Client: The target is an anti-sigma factor antagonist from Cyanophyceae.

Target sequence: MSTQILKIYQPATHLLSAADSDDLKGWVHASLQQGVHTLLLDLRNVLFMDSRGLALLLVAHKQAKKMGATLALCGVQEQVLMVLKLSNLHQLFPMYSSPEDYQTSVAS

Starting minibinder: MSSRREEFEFQTKVGIVAVKLLLEGKGDPKASRRFVRRYAKENGISPEEERQMLDLLDELLRELEEAD

Predicted complex (target, then binder):
């Protein structure tokens, strides 16, 4: 049985932007206070990301990394993936198709 | 006056380039700013677009420093 604790955050917004900053950064902080070393951001509802959303992901990655944790992504859709790839930011994030896919990959 | 769609696409492009060049500068403020200015000169980027890239870059650098 896996002992790894997974914290998942699923933004309800269709546009990831500056408006999501406090919630995402707060979720990262709270999860790290609970001793979780892997955080999964489920972007299944997010259709678009603007420049501030892109910046937010970079900052959240650094926040997690500072505490020795990894921020992973799943449910990344077409426009969001394109923006991540064009900025080269995609290389900072382990990516999975779904939370179930992540959990299956680590249960072994 | 730009449409909402055109402004979104413009701001997204500005963000993509700013983040890419910040990563190429490895987060160093002077190197990253130098890369933005060079990019703008080499690609004929308007002074307004360059200013927006530098403003976003400076905001990112500040937020990353606070996260450290």
């Amino acid at each position: 049985m896996s002992t790894q604790i997974l914290k998942i955050y699923q933004p309800a917004t269709h546009l990831l932007s500056a408006a999501d900053s406090d919630d995402l950064k707060g979720w990262v902080h709270a999860s790290l206070q609970q001793g979780v070393h892997t955080l999964l951001l489920d972007l299944r509802n997010v259709l678009f990301m603007d420049s501030r959303g892109l910046a937010l992901l970079l900052v959240a990655h650094k926040q997690a990394k500072k505490m020795g944790a990894t921020l992973a992504l799943c449910g990344v859709q077409e426009q969001v993936l394109m923006v991540l790839k064009l900025s080269n930011l995609h290389q900072l994030f382990p990516m999975y198709s779904s939370p179930e896919d992540y959990q299956t990959s680590v249960a072994s | 006056m730009s449409s909402r769609r055109e402004e979104f696409e413009f701001q997204t492009k500005v963000g993509i380039v700013a983040v890419k060049l910040l990563l190429e500068g490895k987060g160093d403020p002077k190197a990253s700013r130098r890369f933005v200015r060079r990019y703008a000169k080499e690609n004929g980027i308007s002074p307004e677009e360059e200013r927006q890239m530098l403003d976003l870059l400076d905001e990112l650098l500040r937020e990353l420093e606070e996260a450290d």

All structures and binding changes discussed here come from computer prediction, with nothing measured in the lab.

The first candidate carries V19I. How does it fare?

Consultant: It is predicted to bind worse, so the starting sequence remains the working design. V19, in the binder's first helix, rests against target L54 and S87. Isoleucine keeps L54 but trades S87 for L89, so its extra carbon may shift the fit.

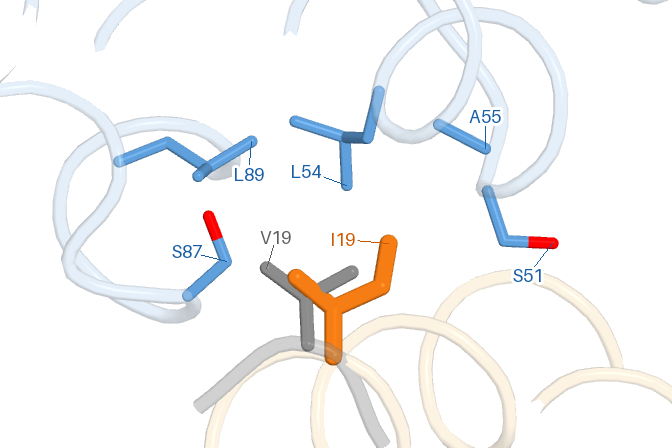
Binder edit V19I near target L54, S87 and L89, with the old side chain gray, the new one orange and target residues blue. Here and below, any dashes link polar atoms that lie close in one sampled model; the description keeps to bonds found in a majority of the models.

Client: What about K20P, next door?

Consultant: The modelled interaction gets much weaker. The binder's K20 lies against target S87, whereas the proline version has no reliable placement on the target. Proline lacks a backbone NH and probably disrupts this helix.

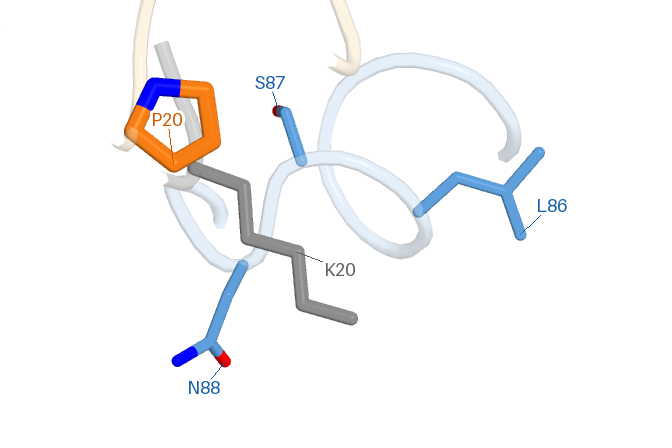
K20P beside target L86, S87 and N88.

Client: And E63A?

Consultant: Predicted binding is essentially unchanged, and the edit is not kept. E63, in the binder's third helix, forms a salt bridge with target K25 and leans on V59. Alanine only grazes V59, which suggests the bridge contributes little.

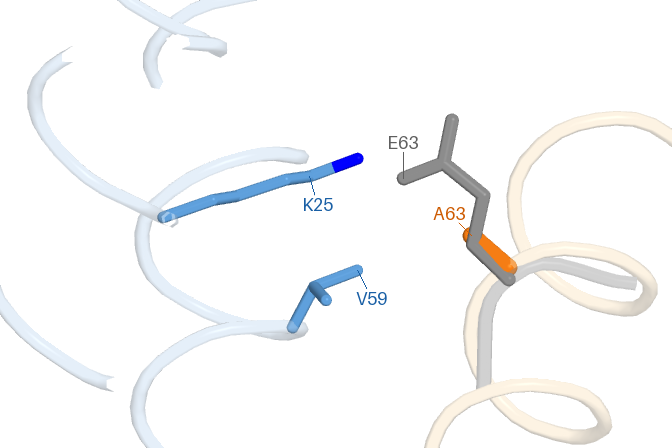
E63A with target K25 and V59.

Client: How do K20G, L23F, L56I and L64A do together?

Consultant: They are expected to hurt badly. The original residues touch target S87, N88 and L89, R52, and L58, V59 and K62, respectively. The candidate has no dependable bound structure. Glycine may loosen the helix and alanine removes hydrophobic bulk, but no single edit can be blamed.

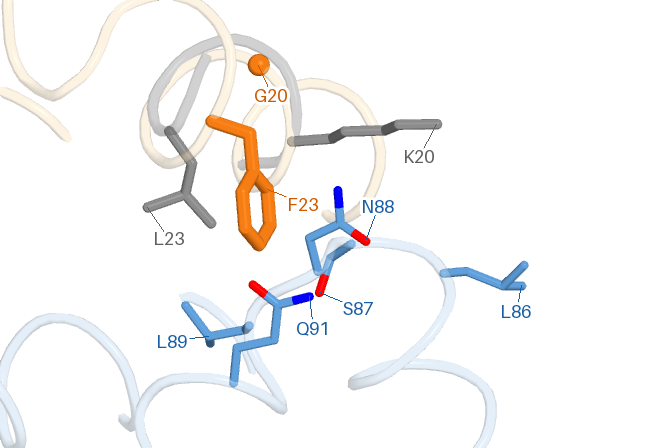
L23F and K20G laid onto the earlier design's pose, near target S87, N88 and L89.

Client: What does L64I do?

Consultant: It weakens the modelled interaction. The binder's leucine covers target L58, V59 and K62, while isoleucine retains only K62. Branching nearer the backbone seems to cost it the hydrophobic patch.

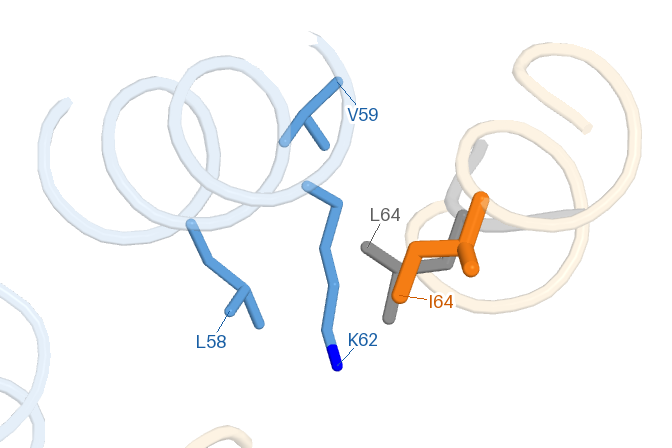
L64I facing target L58, V59 and K62.

Client: Next is F8Y with V19M, E59D and L64Q.

Consultant: That candidate is predicted to bind far worse, with no trustworthy pose. The edits alter F8, which sits in the first helix against target L15, M49 and D50, reshape position 19, shorten the acid paired with target R52 and make position 64 polar. Their effects cannot be separated.

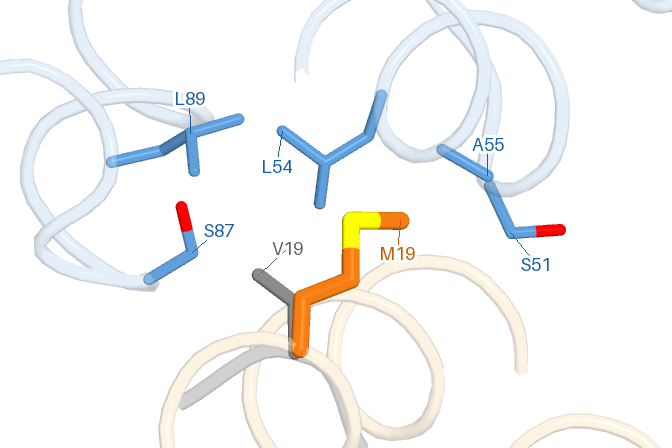
V19M laid onto the earlier design's pose, near target L54, S87 and L89.

Client: What happens with A67V?

Consultant: The modelled interaction gets stronger, and this becomes the working design. At the end of the binder's third helix, alanine only brushes target Q63 and K66. Valine nestles against K62, Q63 and K66 and makes a backbone hydrogen bond to K66, while binder L64 gains one to K62. The added bulk probably seats the helix end against those long side chains.

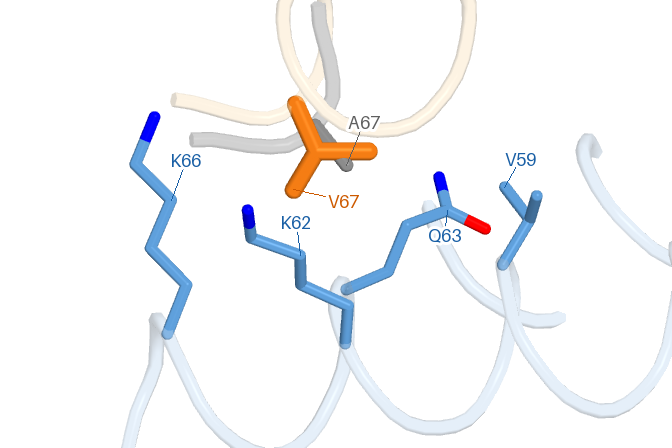
A67V among target K62, Q63 and K66.

Client: How does V19I do on this background?

Consultant: It is expected to hurt, so it is dropped. Isoleucine now keeps target L54 and S87 and adds L89. Losing S87 therefore cannot be the whole explanation for its earlier result.

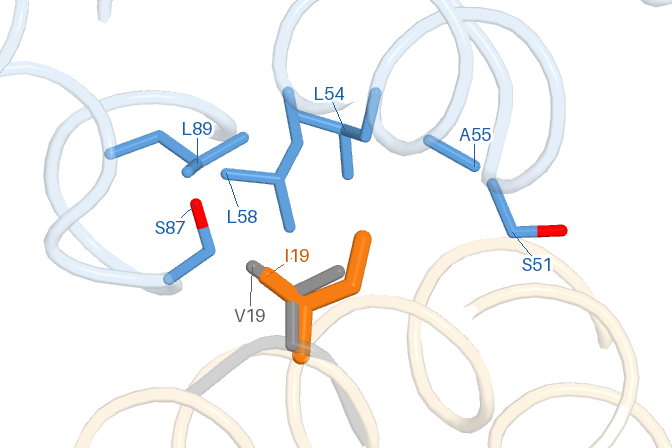
V19I near target L54, S87 and L89.

Client: And V19I paired with D28N?

Consultant: The pair is predicted to bind worse than the working design. Binder I19 again meets target L54, S87 and L89, and binder F8 loses a contact it had acquired with target F48. Position 28, in a binder loop, has no lasting contact as either residue and offers no evident rescue.

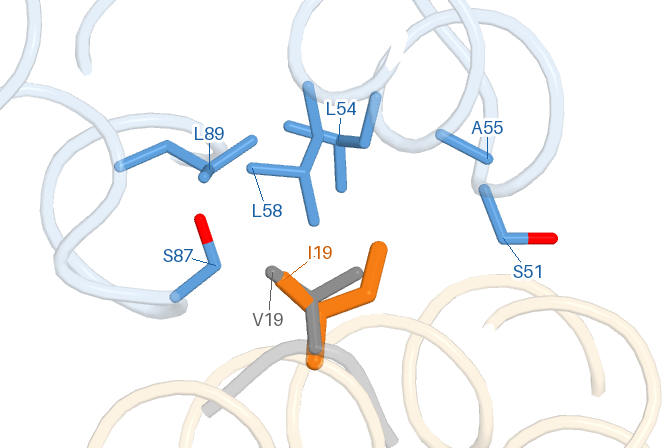
V19I with target L54, A55, S87 and L89.

Client: What about T12V?

Consultant: It makes the modelled interaction much weaker. T12, in the binder's first helix, skims target M49, D50, S51, Q79 and V83, whereas valine presses on D50 and V83. Binder Q11 gains a hydrogen bond to target S51, and binder L64 loses its bond to K62. These changes do not clearly explain so large a drop.

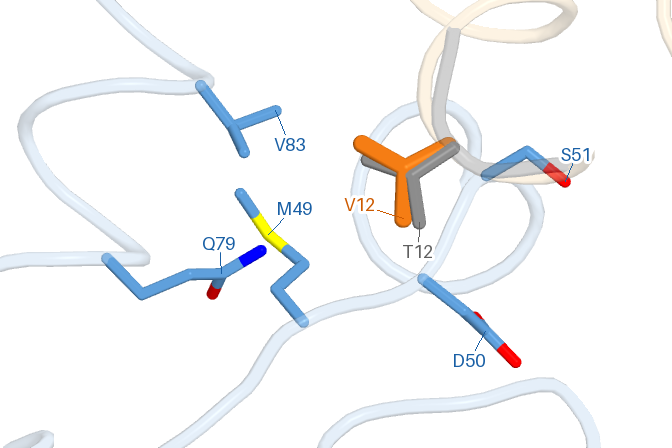
T12V near target D50, S51 and V83.

Client: Suppose F8W, G15T, L56V and E63M come together?

Consultant: They are expected to hurt greatly, and the binder finds no convincing position. Tryptophan enlarges the ring beside target F48 and M49, threonine adds bulk where glycine just clears S51 and L54, valine shortens the side chain on R52, and methionine cannot form the K25 bridge. Crowding is plausible, but the culprit is unresolved.

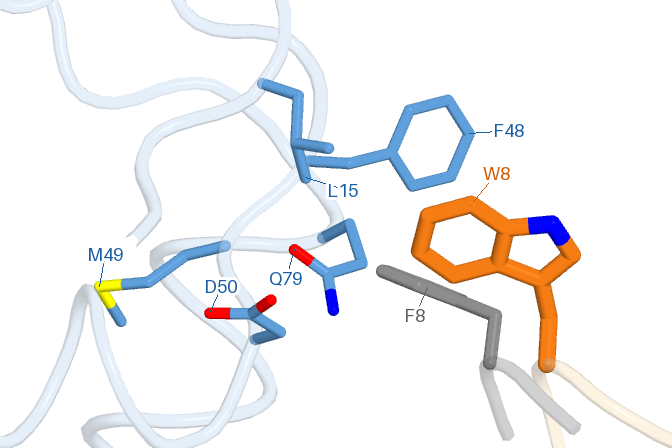
F8W beside target L15, F48, M49 and D50.

Client: And G15D with K20L?

Consultant: This candidate is predicted to bind far worse, again without a reliable pose. Aspartate puts a charge into the narrow gap by target S51 and L54, and leucine replaces the lysine on S87. Both replacements of binder G15 may lack room, though neither appears alone.

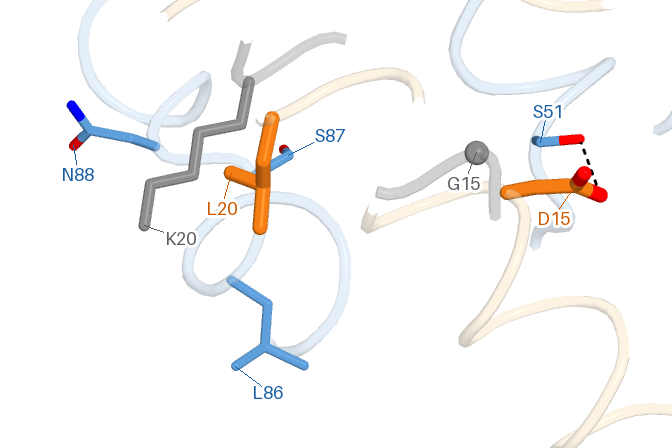
K20L and G15D near target S51 and S87.

Client: What of Q11D with V19I?

Consultant: Together they are predicted to bind better, and both enter the working design. Q11, in the binder's first helix, hardly reaches target S51. Aspartate hydrogen-bonds to both its side chain and its backbone, despite the like charge of target D50 nearby. Binder I19 now touches A55 along with L54 and S87, without L89. Since V19I alone is expected to hurt on the same background, Q11D appears to make the difference, perhaps by adjusting how the helix sits.

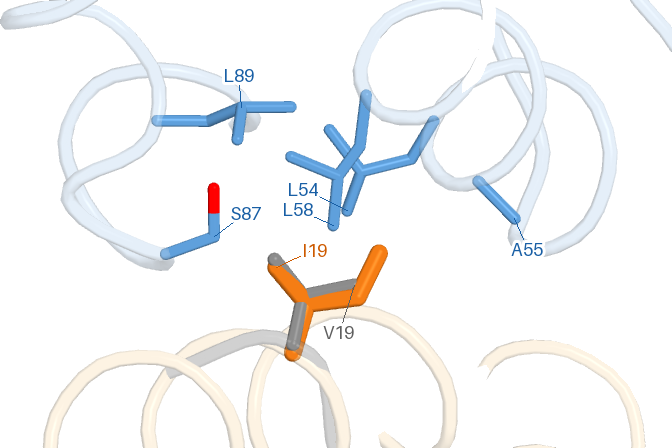
V19I against target L54, A55 and S87.

Client: How about L60M with D68P?

Consultant: The modelled interaction gets weaker, so neither stays. In the binder's third helix, L60 touches target A55 and L58, but methionine keeps only A55. At the binder's tip, proline gives up D68's backbone hydrogen bond to target K66. Binder V67 also loses K62, and I19 slips from A55 to L89, a contact shared by the weaker V19I candidates. Either edit could be responsible.

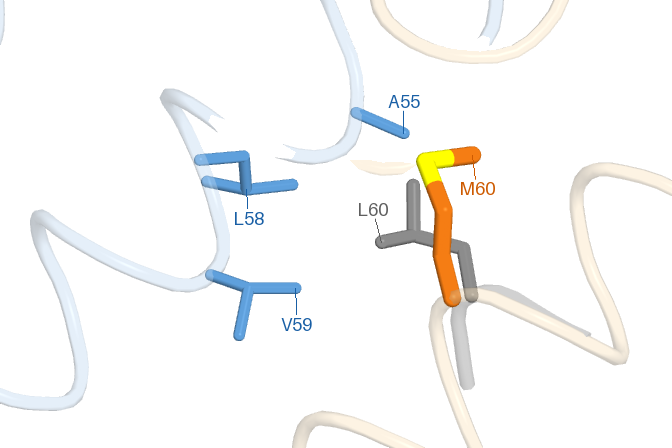
L60M near target A55, L58 and V59.

Client: And F8P with I19E?

Consultant: They are expected to hurt severely, leaving no credible bound arrangement. Proline removes the ring lying on target F48, M49 and D50, while glutamate brings charge to the site at L54, A55 and S87. Both are plausible causes.

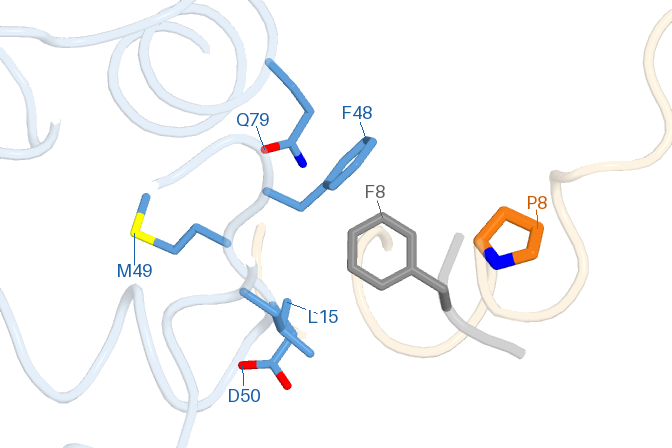
F8P laid onto the earlier design's pose, near target F48, M49 and D50.

Client: What do T12V, F35A, N43H and L60T do together?

Consultant: They strengthen the modelled interaction, and all four join the working design. Binder T12 now rests on target V83, and valine only lightly touches it, M49, D50 and Q79. T60 keeps target A55 but loses L58. Positions 35 and 43, in the binder's second helix, make no persistent target contact before or after. The contacts do not explain the gain, and the contrast with T12V alone suggests that context matters.

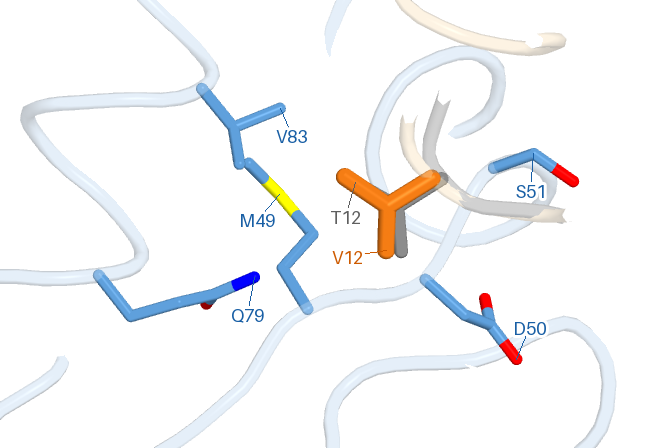
T12V near target M49, D50, Q79 and V83.

Client: What about F8Y with L64Y?

Consultant: The pair is predicted to bind worse and is not kept. Binder Y8 gains hydrogen bonds to target Q79 and the M49 backbone but loses F48. Binder Y64 keeps L58 and K62 but loses V59. The new bonds may not repay the lost hydrophobic packing.

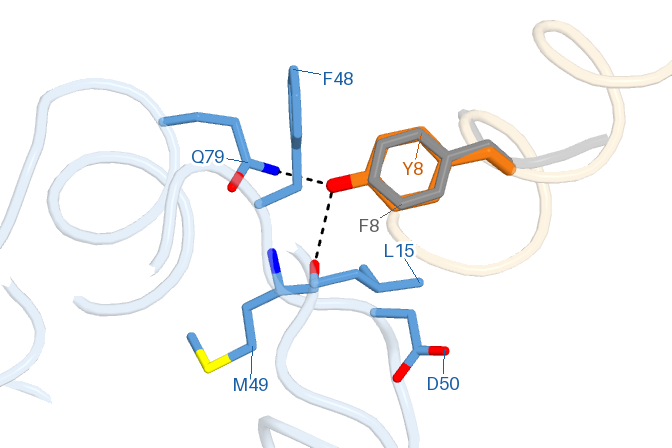
F8Y with target F48, M49, D50 and Q79.

Client: Which design comes out best overall?

Consultant: The one carrying Q11D, T12V, V19I, F35A, N43H, L60T and A67V. It is predicted to bind far better than the start, with a confidently modelled interface.

Final sequence: MSSRREEFEFDVKVGIVAIKLLLEGKGDPKASRRAVRRYAKEHGISPEEERQMLDLLDETLRELEEVD

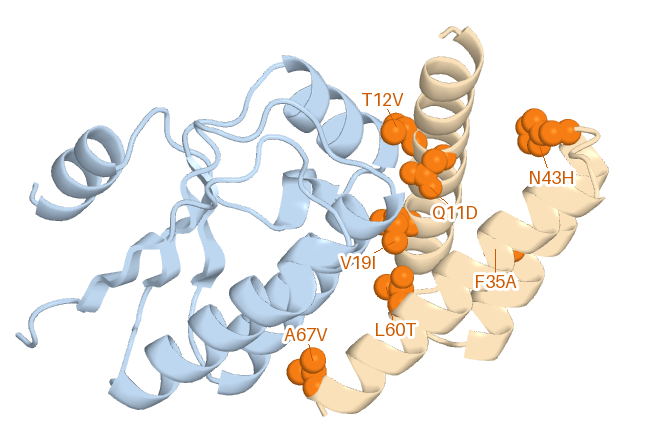
The final complex, with the target pale blue, the binder pale orange and side chains that differ from the start as orange spheres.

Client: So what does this target want from a binder?

Consultant: The predictions favor two helices with closely fitted, largely hydrophobic faces. On the first, binder F8 lies on target F48, M49 and D50, and D11 supplies hydrogen bonds to S51. Binder I16 covers target V83, L86 and S87, K20 rests on S87, and L22 and L23 meet L58, with L23 also reaching N88 and L89. Position 19 suits a branched hydrophobic residue against target L54, with isoleucine favored only in designs that also carry D11.

On the third helix, the predictions favor leucine at 64 for target L58, V59 and K62, and valine at 67 for K62, Q63 and K66. Binder L56 lies along target S51 and R52, and T60 meets A55. Acidic E59 and D68 pair with target R52 and K62, while E63's bridge to K25 looks dispensable.

They argue against proline within the first helix and isoleucine at 64. More tentatively, because those edits come in groups, they disfavor replacing F8 or G15, putting charge at 19, or swapping L64 for anything else tried. Extra contacts alone do not ensure stronger predicted binding, and an edit's value can change with the rest of the design.